Target: ATP synthase epsilon chain, from Planctomycetaceae: MAQEFRLLLVTPETTLLDQSIQSLRCTLFDGQIGILPGRMPMVGRLGYGELAFRSEGGVEVSYFVDGGFLQVQGDVISVLTEQAIPLSELSAADAEKLLAEALARPAIGDEQCNARERDQSRARAMLMLSDQK
Starting binder, a 66-residue minibinder: SKRREIRELFRELMREGDDIDFGIIFYDPDDPDNFRRFIDDPDEARKARRLIRLRRRILRLVAELQ

Co-folded model of the target and the binder:
């Protein structure tokens, strides 16, 4: 008997998804993880990258997520992120522009350098994911 | 408003996350001290519990909007 999860994908502005899924894989800040039914409860930090799930109908759906937090408890997976963009709406051209801007931005001091590095990492992840579709 | 409160809690969640040394924590919801067996530093264990509480507050408010 196949078990399902309830996926809650939430941003500060709205609940983007509240649906049944069969499985999920996502990008944590230090690697990728796959989640199947029967998983121990966990919490993890999301990186910049793909969040993909198999819908109830067996179709795989992918989003780009902009960091955040994931929690698995029981049959509920909650993903709290600042932004999630469906793969179909992700633009390689936009990602290239964001990367070019981040690379061109001068940065003085630790705070500005760290922000530039985060913006570069986010843009590279968006570009890599858009190139894979 | 509840939406403004949700935005504020998200900002707090992200700030707390930036200050955290762990990536993944497995835990037992029936044993809230389970973090201590994985996280030796009591300050990091408190941060993990706070993140779970912040997430719970956010999801409760979201459910109340719907």
């Amino acid at each position: 008997m196949a078990q399902e999860f309830r996926l809650l994908l939430v941003t500060p502005e709205t609940t983007l998804l509240d649906q049944s899924i069969q499985s999920l894989r996502c990008t944590l800040f230090d690697g990728q993880i796959g989640i199947l039914p029967g998983r121990m409860p966990m919490v993890g930090r999301l990186g910049y990258g793909e969040l993909a799930f198999r819908s109830e109908g067996g179709v795989e759906v992918s989003y780009f997520v902009d960091g955040g937090f994931l929690q698995v408890q029981g049959d509920v997976i909650s993903v709290l992120t600042e932004q999630a963009i469906p793969l179909s709406e992700l633009s390689a051209a936009d990602a290239e522009k964001l990367l070019a801007e981040a690379l061109a931005r001068p940065a003085i001091g630790d705070e500005q350098c760290n922000a530039r590095e985060r913006d570069q990492s986010r843009a590279r992840a968006m570009l890599m994911l858009s190139d894979q579709k | 408003s509840k939406r403004r409160e949700i935005r504020e809690l998200f900002r707090e969640l992200m700030r707390e996350g930036d200050d955290i040394d762990f990536g993944i924590i497995f835990y037992d919801p029936d044993d809230p001290d389970n973090f201590r067996r994985f996280i030796d530093d009591p300050d990091e264990a408190r941060k993990a519990r706070r993140l779970i509480r912040l997430r719970r507050r956010i999801l409760r408010l979201v459910a109340e909007l719907q």
Every structure and every binding outcome below comes from computation; none was measured.

### Design 1: positions 13, 27 and 51

**Problem.** Quick sanity check on Leu13Pro (first helix), Tyr27Phe (loop) and Leu51Met (second helix), made together on the starting binder: gain, loss, or wash?

**Solution.** A predicted wash, so the starting binder remains the working design. Pro13 loses Leu13's packing on target Phe69 and Leu80. Phe27 still packs on target Pro41, but gives up Tyr27's hydrogen bonds to Gln71 and Gln73 and its backbone pairing with Pro41. Met51 keeps target Phe69 and adds Val43, Gly44 and Arg45, which may offset those losses. The pose also shifts, so the comparison is loose.

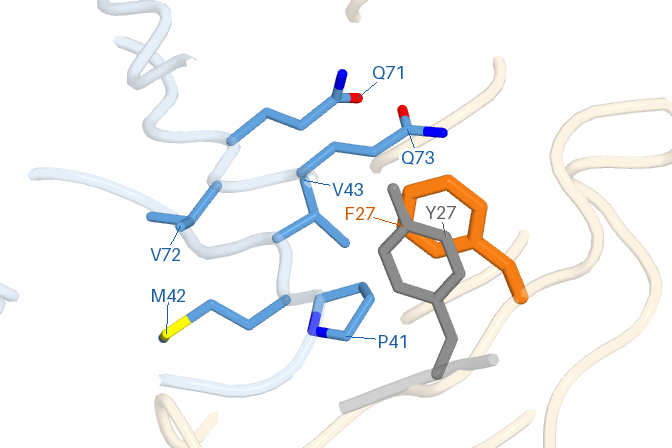
Tyr27Phe beside target Pro41, Gln71 and Gln73, with the old side chain gray, the new one orange and the target's residues blue. Throughout, dashed lines are the polar contacts of just the one model drawn; some don't hold up in repeat predictions, and the text doesn't count them.

### Design 2: positions 3, 14, 26 and 51

**Problem.** Is the Arg3Met, Met14His, Phe26Leu, Leu51Thr variant worth pursuing for binding? Positions 3 and 14 lie on the first helix, 26 on the strand and 51 on the second helix.

**Solution.** No, it is predicted to bind far worse, and the working design stands. Before the swaps, Arg3 hydrogen-bonds to the backbone of target Pro12 and Glu13, Met14 packs on Gly68, Thr81 and Glu82, Phe26 on Met40 and Met42, and Leu51 on Phe69. The model gives no reliable placement afterwards, so the contacts cannot say which swap does the harm.

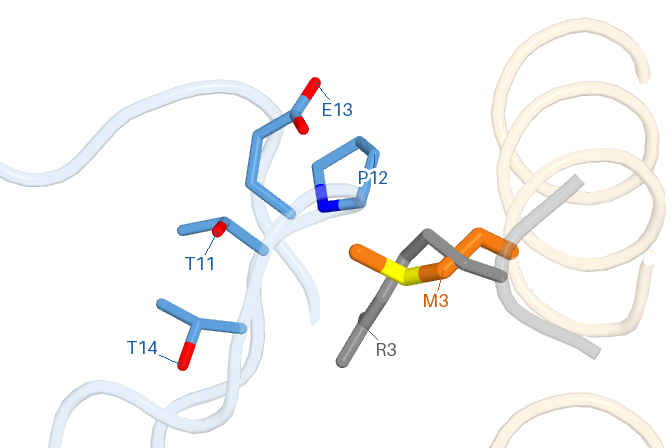
Arg3Met near target Pro12 and Glu13.

### Design 3: positions 24 and 56

**Problem.** Does pairing Ile24Leu, on the strand, with Arg56Asn, on the second helix, leave binding intact?

**Solution.** Yes, and it is predicted to improve it; both swaps carry forward. Ile24 packs on target Leu28 and Met42; Leu24 keeps both and reaches Ile33. One more nonpolar neighbor for a nonpolar side chain is a likely help. Position 56 has no steady target contact before or after, so its share is unknown.

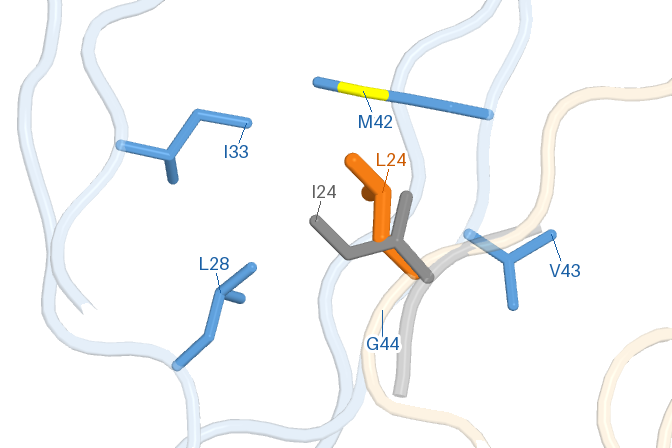
Ile24Leu among target Leu28, Ile33 and Met42.

### Design 4: positions 6, 10 and 37

**Problem.** Do Ile6Lys and Phe10Leu, on the first helix, together with Arg37Glu, in a loop, weaken the interaction between the binder and the target?

**Solution.** Yes, the model weakens it greatly, and the working design is unchanged. Lys6 loses Ile6's packing on target Pro12. Phe10 packs on Val10, Thr11, Pro12, Leu80 and Thr81; Leu10 keeps only Pro12. The smaller side chain probably covers less of that patch. Position 37 touches nothing steadily either way, and the three swaps are not separated.

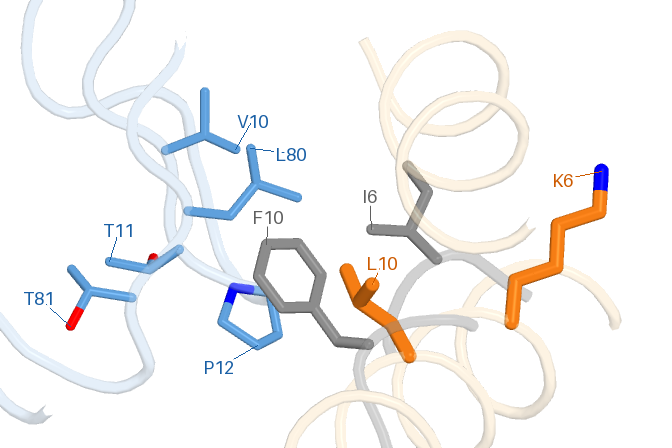
Phe10Leu and Ile6Lys near target Val10, Pro12 and Leu80.

### Design 5: positions 55 and 62

**Problem.** Assess whether Arg55Ile and Val62Leu, both on the second helix, damage binding to the target.

**Solution.** They don't; predicted binding improves, and both swaps join the working design. Arg55 hydrogen-bonds to target Gln71 and Ser78 and packs on Gln71 and Leu80. Ile55 gives up the hydrogen bonds but packs on Val43, Phe69, Gln71 and Leu80, a largely nonpolar setting that plausibly suits it. Leu62 now packs on target Val10, which Val62 only grazed.

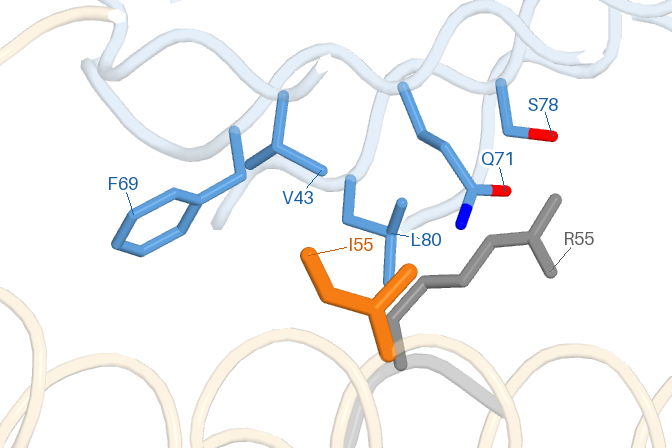
Arg55Ile facing target Val43, Phe69, Gln71 and Leu80.

### Design 6: positions 17, 26, 29 and 59

**Problem.** Quick sanity check on Gly17Ala (first helix), Phe26Tyr (strand), Pro29Ala (loop) and Leu59Phe (second helix): gain, loss, or wash?

**Solution.** A predicted loss, so none is kept. Ala17 retains its backbone hydrogen bond to target Arg45 and adds packing there and on Phe69. Tyr26 still packs on Met40 and Met42. Ala29 mostly loses Pro41 and Gln73. Phe59 keeps Ser78 and adds Val10 and Leu80, while the binder's Phe10 loses Val10 and Thr11. With gains and losses mixed, the contacts don't identify the culprit.

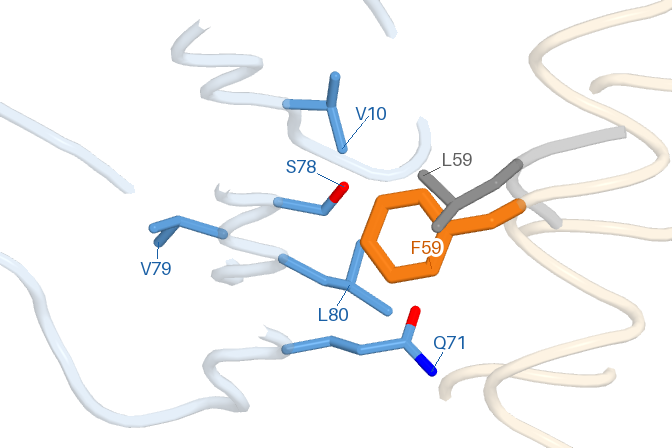
Leu59Phe near target Val10, Ser78 and Leu80.

### Design 7: positions 3 and 22

**Problem.** Is the Arg3Lys, Phe22Trp variant worth pursuing for binding? The first swap is on the first helix, the second in a loop.

**Solution.** Not for binding; the prediction is essentially unchanged, and the working design stays. Arg3 hydrogen-bonds to the backbone of target Pro12 and packs on Glu13; Lys3 holds neither steadily. Phe22 only grazes target Arg45, whereas Trp22 packs on Val43. The larger aromatic's new contact may balance what position 3 loses.

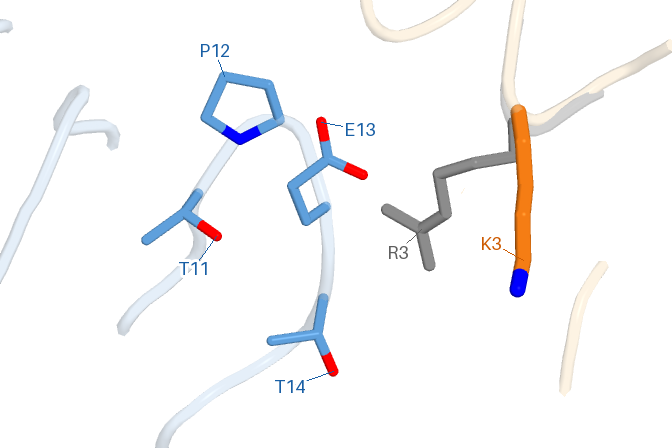
Arg3Lys near target Pro12 and Glu13.

### Design 8: positions 10, 25 and 56

**Problem.** Does the trio Phe10Tyr (first helix), Ile25Val (strand) and Asn56Phe (second helix) leave binding intact?

**Solution.** No, it is predicted to impair binding, and the swaps are dropped. Tyr10 keeps most of Phe10's packing and adds a hydrogen bond to the backbone of target Val10. Val25 keeps the backbone pairing with Val43 but loses side-chain packing there. Phe56 replaces Asn56's hydrogen bond to Gln71 with a glancing touch; a large nonpolar ring may suit that polar neighbor poorly. The blame remains shared.

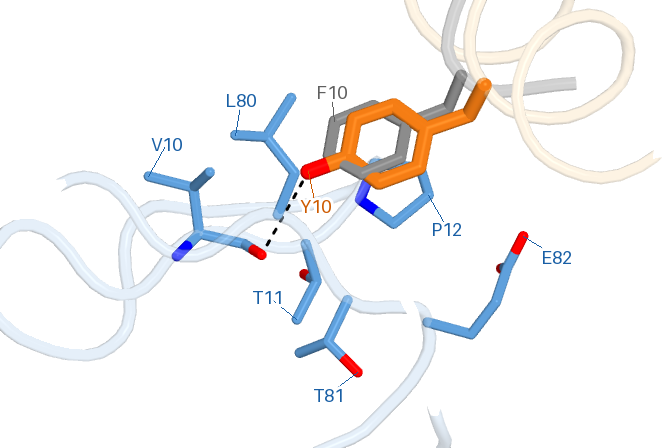
Phe10Tyr among target Val10, Thr11, Pro12, Leu80 and Thr81.

### Design 9: positions 7, 51 and 55

**Problem.** Do Arg7Met, on the first helix, and Leu51Tyr and Ile55Val, on the second, weaken the interaction between the binder and the target?

**Solution.** Yes, by a large margin in the prediction; the working design holds. Arg7 forms a salt bridge with target Glu13, and uncharged Met7 cannot, a likely cost. Tyr51 still packs on Phe69. Val55 keeps Phe69 and Gln71 but loses Val43 and Leu80. No swap is tested alone.

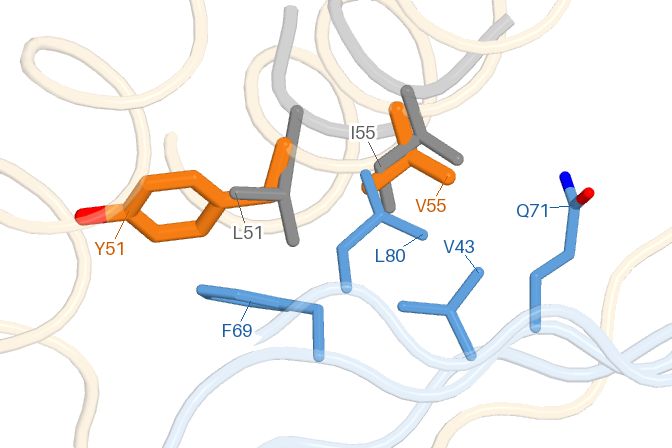
Ile55Val and Leu51Tyr near target Val43, Phe69, Gln71 and Leu80.

### Design 10: positions 10 and 51

**Problem.** Assess whether Phe10Leu, on the first helix, and Leu51Val, on the second, damage binding to the target.

**Solution.** They don't; predicted binding is stable, and the working design remains as it was. Leu10 loses target Val10 and Thr81 but keeps Thr11, Pro12 and Leu80. Val51 still packs on Phe69. Both replacements stay nonpolar, which is probably enough here. It also suggests that Phe10Leu alone need not explain the large loss in design 4.

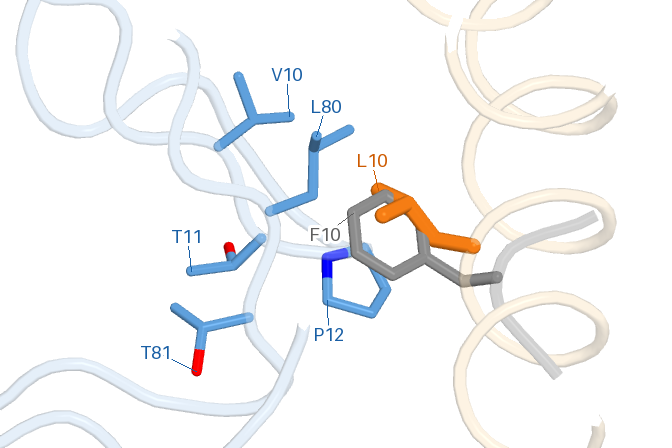
Phe10Leu near target Val10, Thr11, Pro12, Leu80 and Thr81.

### Design 11: positions 22, 25 and 62

**Problem.** Quick sanity check on Phe22Trp (loop), Ile25Val (strand) and Leu62Ala (second helix): gain, loss, or wash?

**Solution.** A predicted gain, and all three swaps carry forward. Trp22 packs on target Val43, where Phe22 did not. Val25 drops its own packing on Val43 but keeps the backbone pairing, so the broad tryptophan may take over that nonpolar contact. Ala62 merely grazes Val10, which Leu62 packed on. The gain belongs to the set.

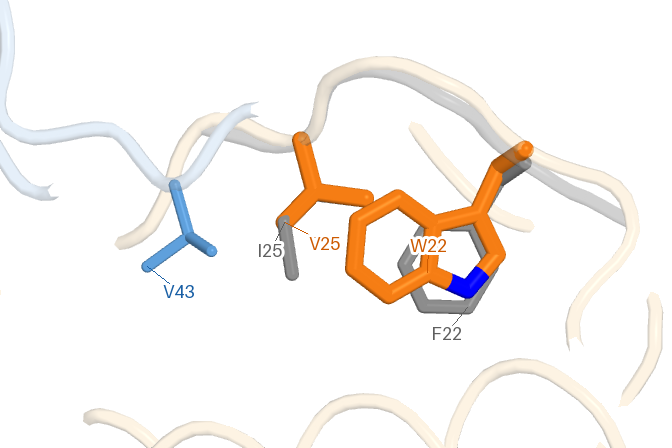
Ile25Val and Phe22Trp around target Val43.

### Design 12: positions 26 and 37

**Problem.** Is the Phe26Pro, Arg37Lys variant worth pursuing for binding? Position 26 is on the strand, 37 in a loop.

**Solution.** Not for binding; the model sees next to no change, and neither swap is kept. Phe26 packs on target Met40 and Met42, and Pro26 keeps only Met40, which may suffice. Arg37 brushes Met40 and Lys37 has no steady contact, so little is at stake there.

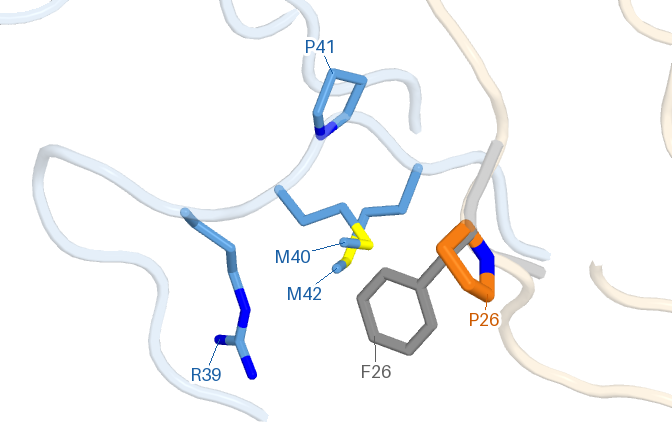
Phe26Pro near target Met40 and Met42.

### Design 13: positions 3, 7, 10 and 20

**Problem.** Does combining Arg3Lys, Arg7Lys and Phe10Trp, on the first helix, with Ile20Ala, in a loop, leave binding intact?

**Solution.** Yes, predicted binding is essentially untouched, and the working design stays. Lys3 keeps a hydrogen bond to the backbone of target Glu13, and Lys7 keeps the salt bridge with Glu13, though both lose packing. Retaining the positive charge at position 7 probably matters. Trp10 holds all of Phe10's contacts and adds packing and a hydrogen bond to Glu82. Ala20 keeps its contacts with Arg45.

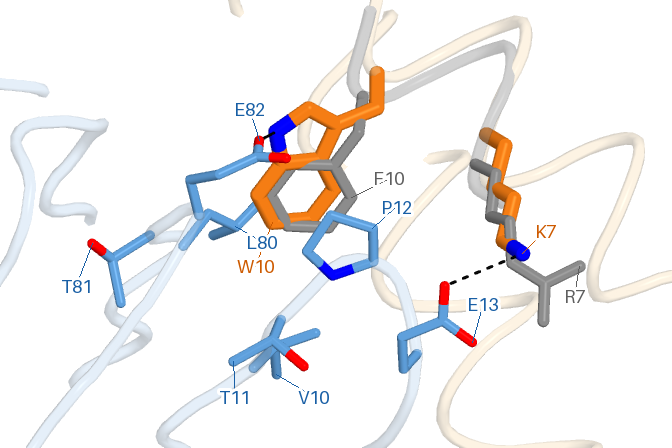
Phe10Trp and Arg7Lys near target Pro12, Glu13, Leu80 and Glu82.

### Design 14: positions 29 and 37

**Problem.** Do two loop swaps, Pro29Arg and Arg37Leu, weaken the interaction between the binder and the target?

**Solution.** No, the predicted interaction is essentially unaffected, and the working design is retained. Pro29 packs on target Pro41, which Arg29 only grazes. Leu37 loses Arg37's faint touch on Met40. Both original contacts are small, which likely explains the tolerance.

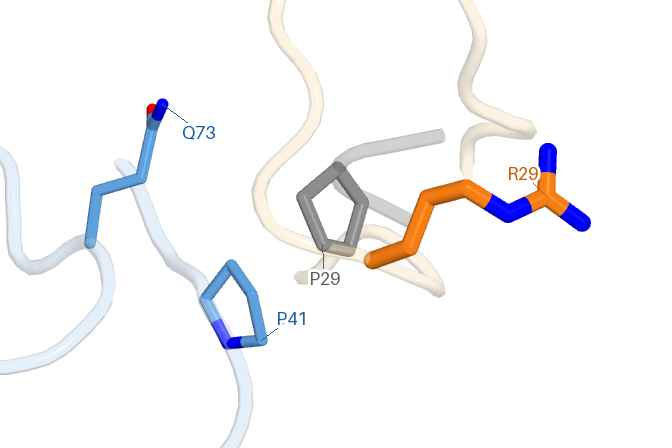
Pro29Arg near target Pro41.

### Design 15: positions 7, 23 and 51

**Problem.** Assess whether Arg7Phe (first helix), Gly23Leu (loop) and Leu51Gln (second helix) damage binding to the target.

**Solution.** They do; predicted binding suffers badly, and the swaps are discarded. Phe7 loses Arg7's salt bridge with target Glu13 and packs instead on Val10, Thr11, Pro12, Leu80, Thr81 and Glu82. Leu23 loses Gly23's backbone pairing with Arg45, and Gln51 loses Phe69. Because the binder sits differently, these changes can't be traced to single swaps, though losing the charge opposite Glu13 is a plausible part.

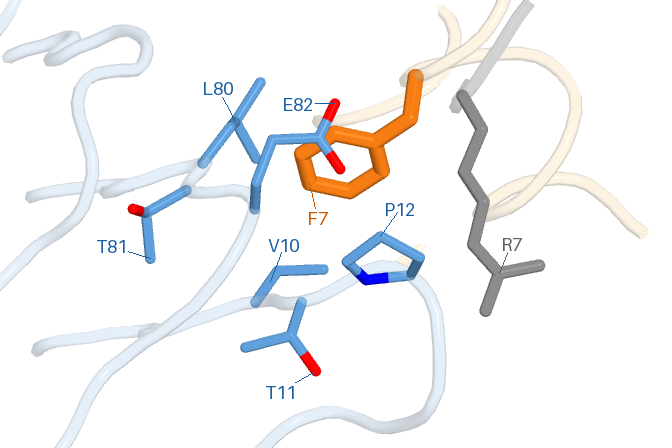
Arg7Phe near target Val10, Pro12 and Leu80, with the old binder laid onto the new pose.

### Design 16: positions 26 and 56

**Problem.** Quick sanity check on Phe26Glu, on the strand, and Asn56Ser, on the second helix: gain, loss, or wash?

**Solution.** A predicted wash; the working design continues unchanged. Glu26 keeps target Met40, loses Met42 and forms a salt bridge with Arg39, an opposite-charge pairing that may compensate. Ser56 only grazes Gln71, to which Asn56 hydrogen-bonds.

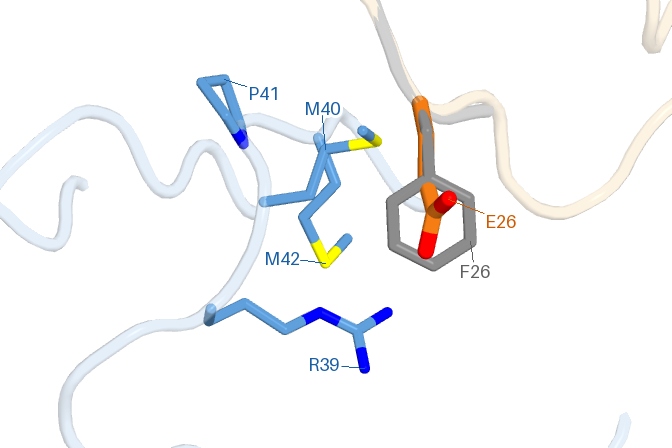
Phe26Glu near target Arg39, Met40 and Met42.

### Design 17: positions 24 and 55

**Problem.** Is the Leu24Tyr, Ile55Gln variant worth pursuing for binding? The first swap is on the strand, the second on the second helix.

**Solution.** Not for binding; it is predicted to be about level with the working design, which stays. Tyr24 packs on target Leu28 as well as Met42. Gln55 loses Val43 but keeps Phe69 and Leu80, and its polar side chain hydrogen-bonds to Gln71, a plausible compensation. The binder's Tyr27 loses its own hydrogen bond to Gln71.

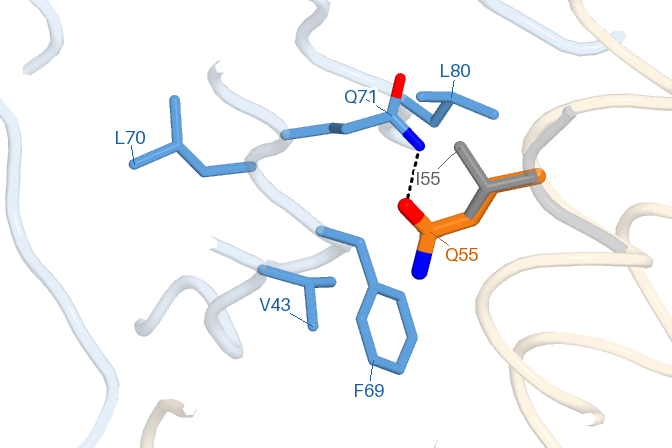
Ile55Gln near target Val43, Phe69, Gln71 and Leu80.

### Design 18: positions 23, 26, 27 and 51

**Problem.** Does the set Gly23Ile (loop), Phe26Pro (strand), Tyr27Phe (loop) and Leu51Ile (second helix) leave binding intact?

**Solution.** Yes, and it is predicted to improve it; all four swaps are adopted. Ile23 keeps the backbone pairing with target Arg45 and newly packs on Leu28, Phe29 and Asp30, probably helped by a nonpolar side chain where glycine has none. Pro26 keeps Met40 but loses Met42. Phe27 loses Tyr27's side-chain hydrogen bonds to Gln71 and Gln73, yet packs on both and keeps its pairing with Pro41. Ile51 still packs on Phe69. No single swap earns the credit.

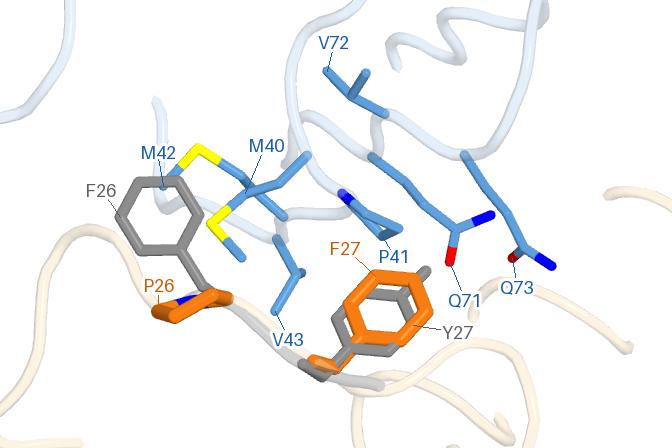
Tyr27Phe and Phe26Pro near target Met40, Pro41, Met42, Gln71 and Gln73.

### What this target wants

This last working design is the best overall, and is predicted to bind far better than the starting binder: SKRREIRELFRELMREGDDIDWILVPFDPDDPDNFRRFIDDPDEARKARRIIRLINRILRLAAELQ

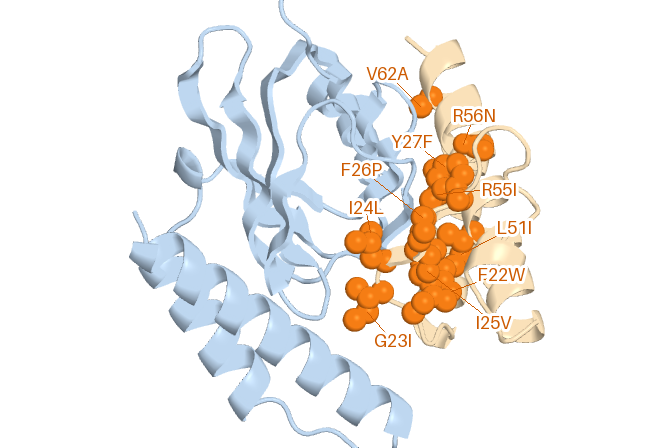
The whole final complex, target pale blue and binder pale orange, with side chains that differ from the start as orange spheres.

What do the predictions favor? On the first helix, a broad nonpolar side chain at position 10 covers target Val10, Thr11, Pro12, Leu80 and Thr81. Phenylalanine does this well, and tryptophan or leucine can be tolerated. Position 7 appears to want a positive charge facing Glu13: lysine holds up, while methionine and phenylalanine appear only in much weaker designs, each alongside a change at position 51.

On the second helix, position 51 favors a nonpolar, nonaromatic side chain against Phe69. Threonine, tyrosine and glutamine there all accompany large losses, never alone. Position 55 suits isoleucine, though glutamine can serve by bonding to Gln71.

Along the strand and its flanking loops, the backbone pairings with Arg45, Val43 and Pro41 are worth preserving. Nonpolar side chains at 22, 23 and 24 can add packing around Val43 and Leu28, and position 27 does not need tyrosine's hydroxyl. Position 26 is forgiving: proline and glutamate both pass.

What should be avoided? Most clearly, removing the charge at position 7 or putting polar groups against Phe69. Lysine at position 6, against Pro12, is also suspect, but it was tried only in company.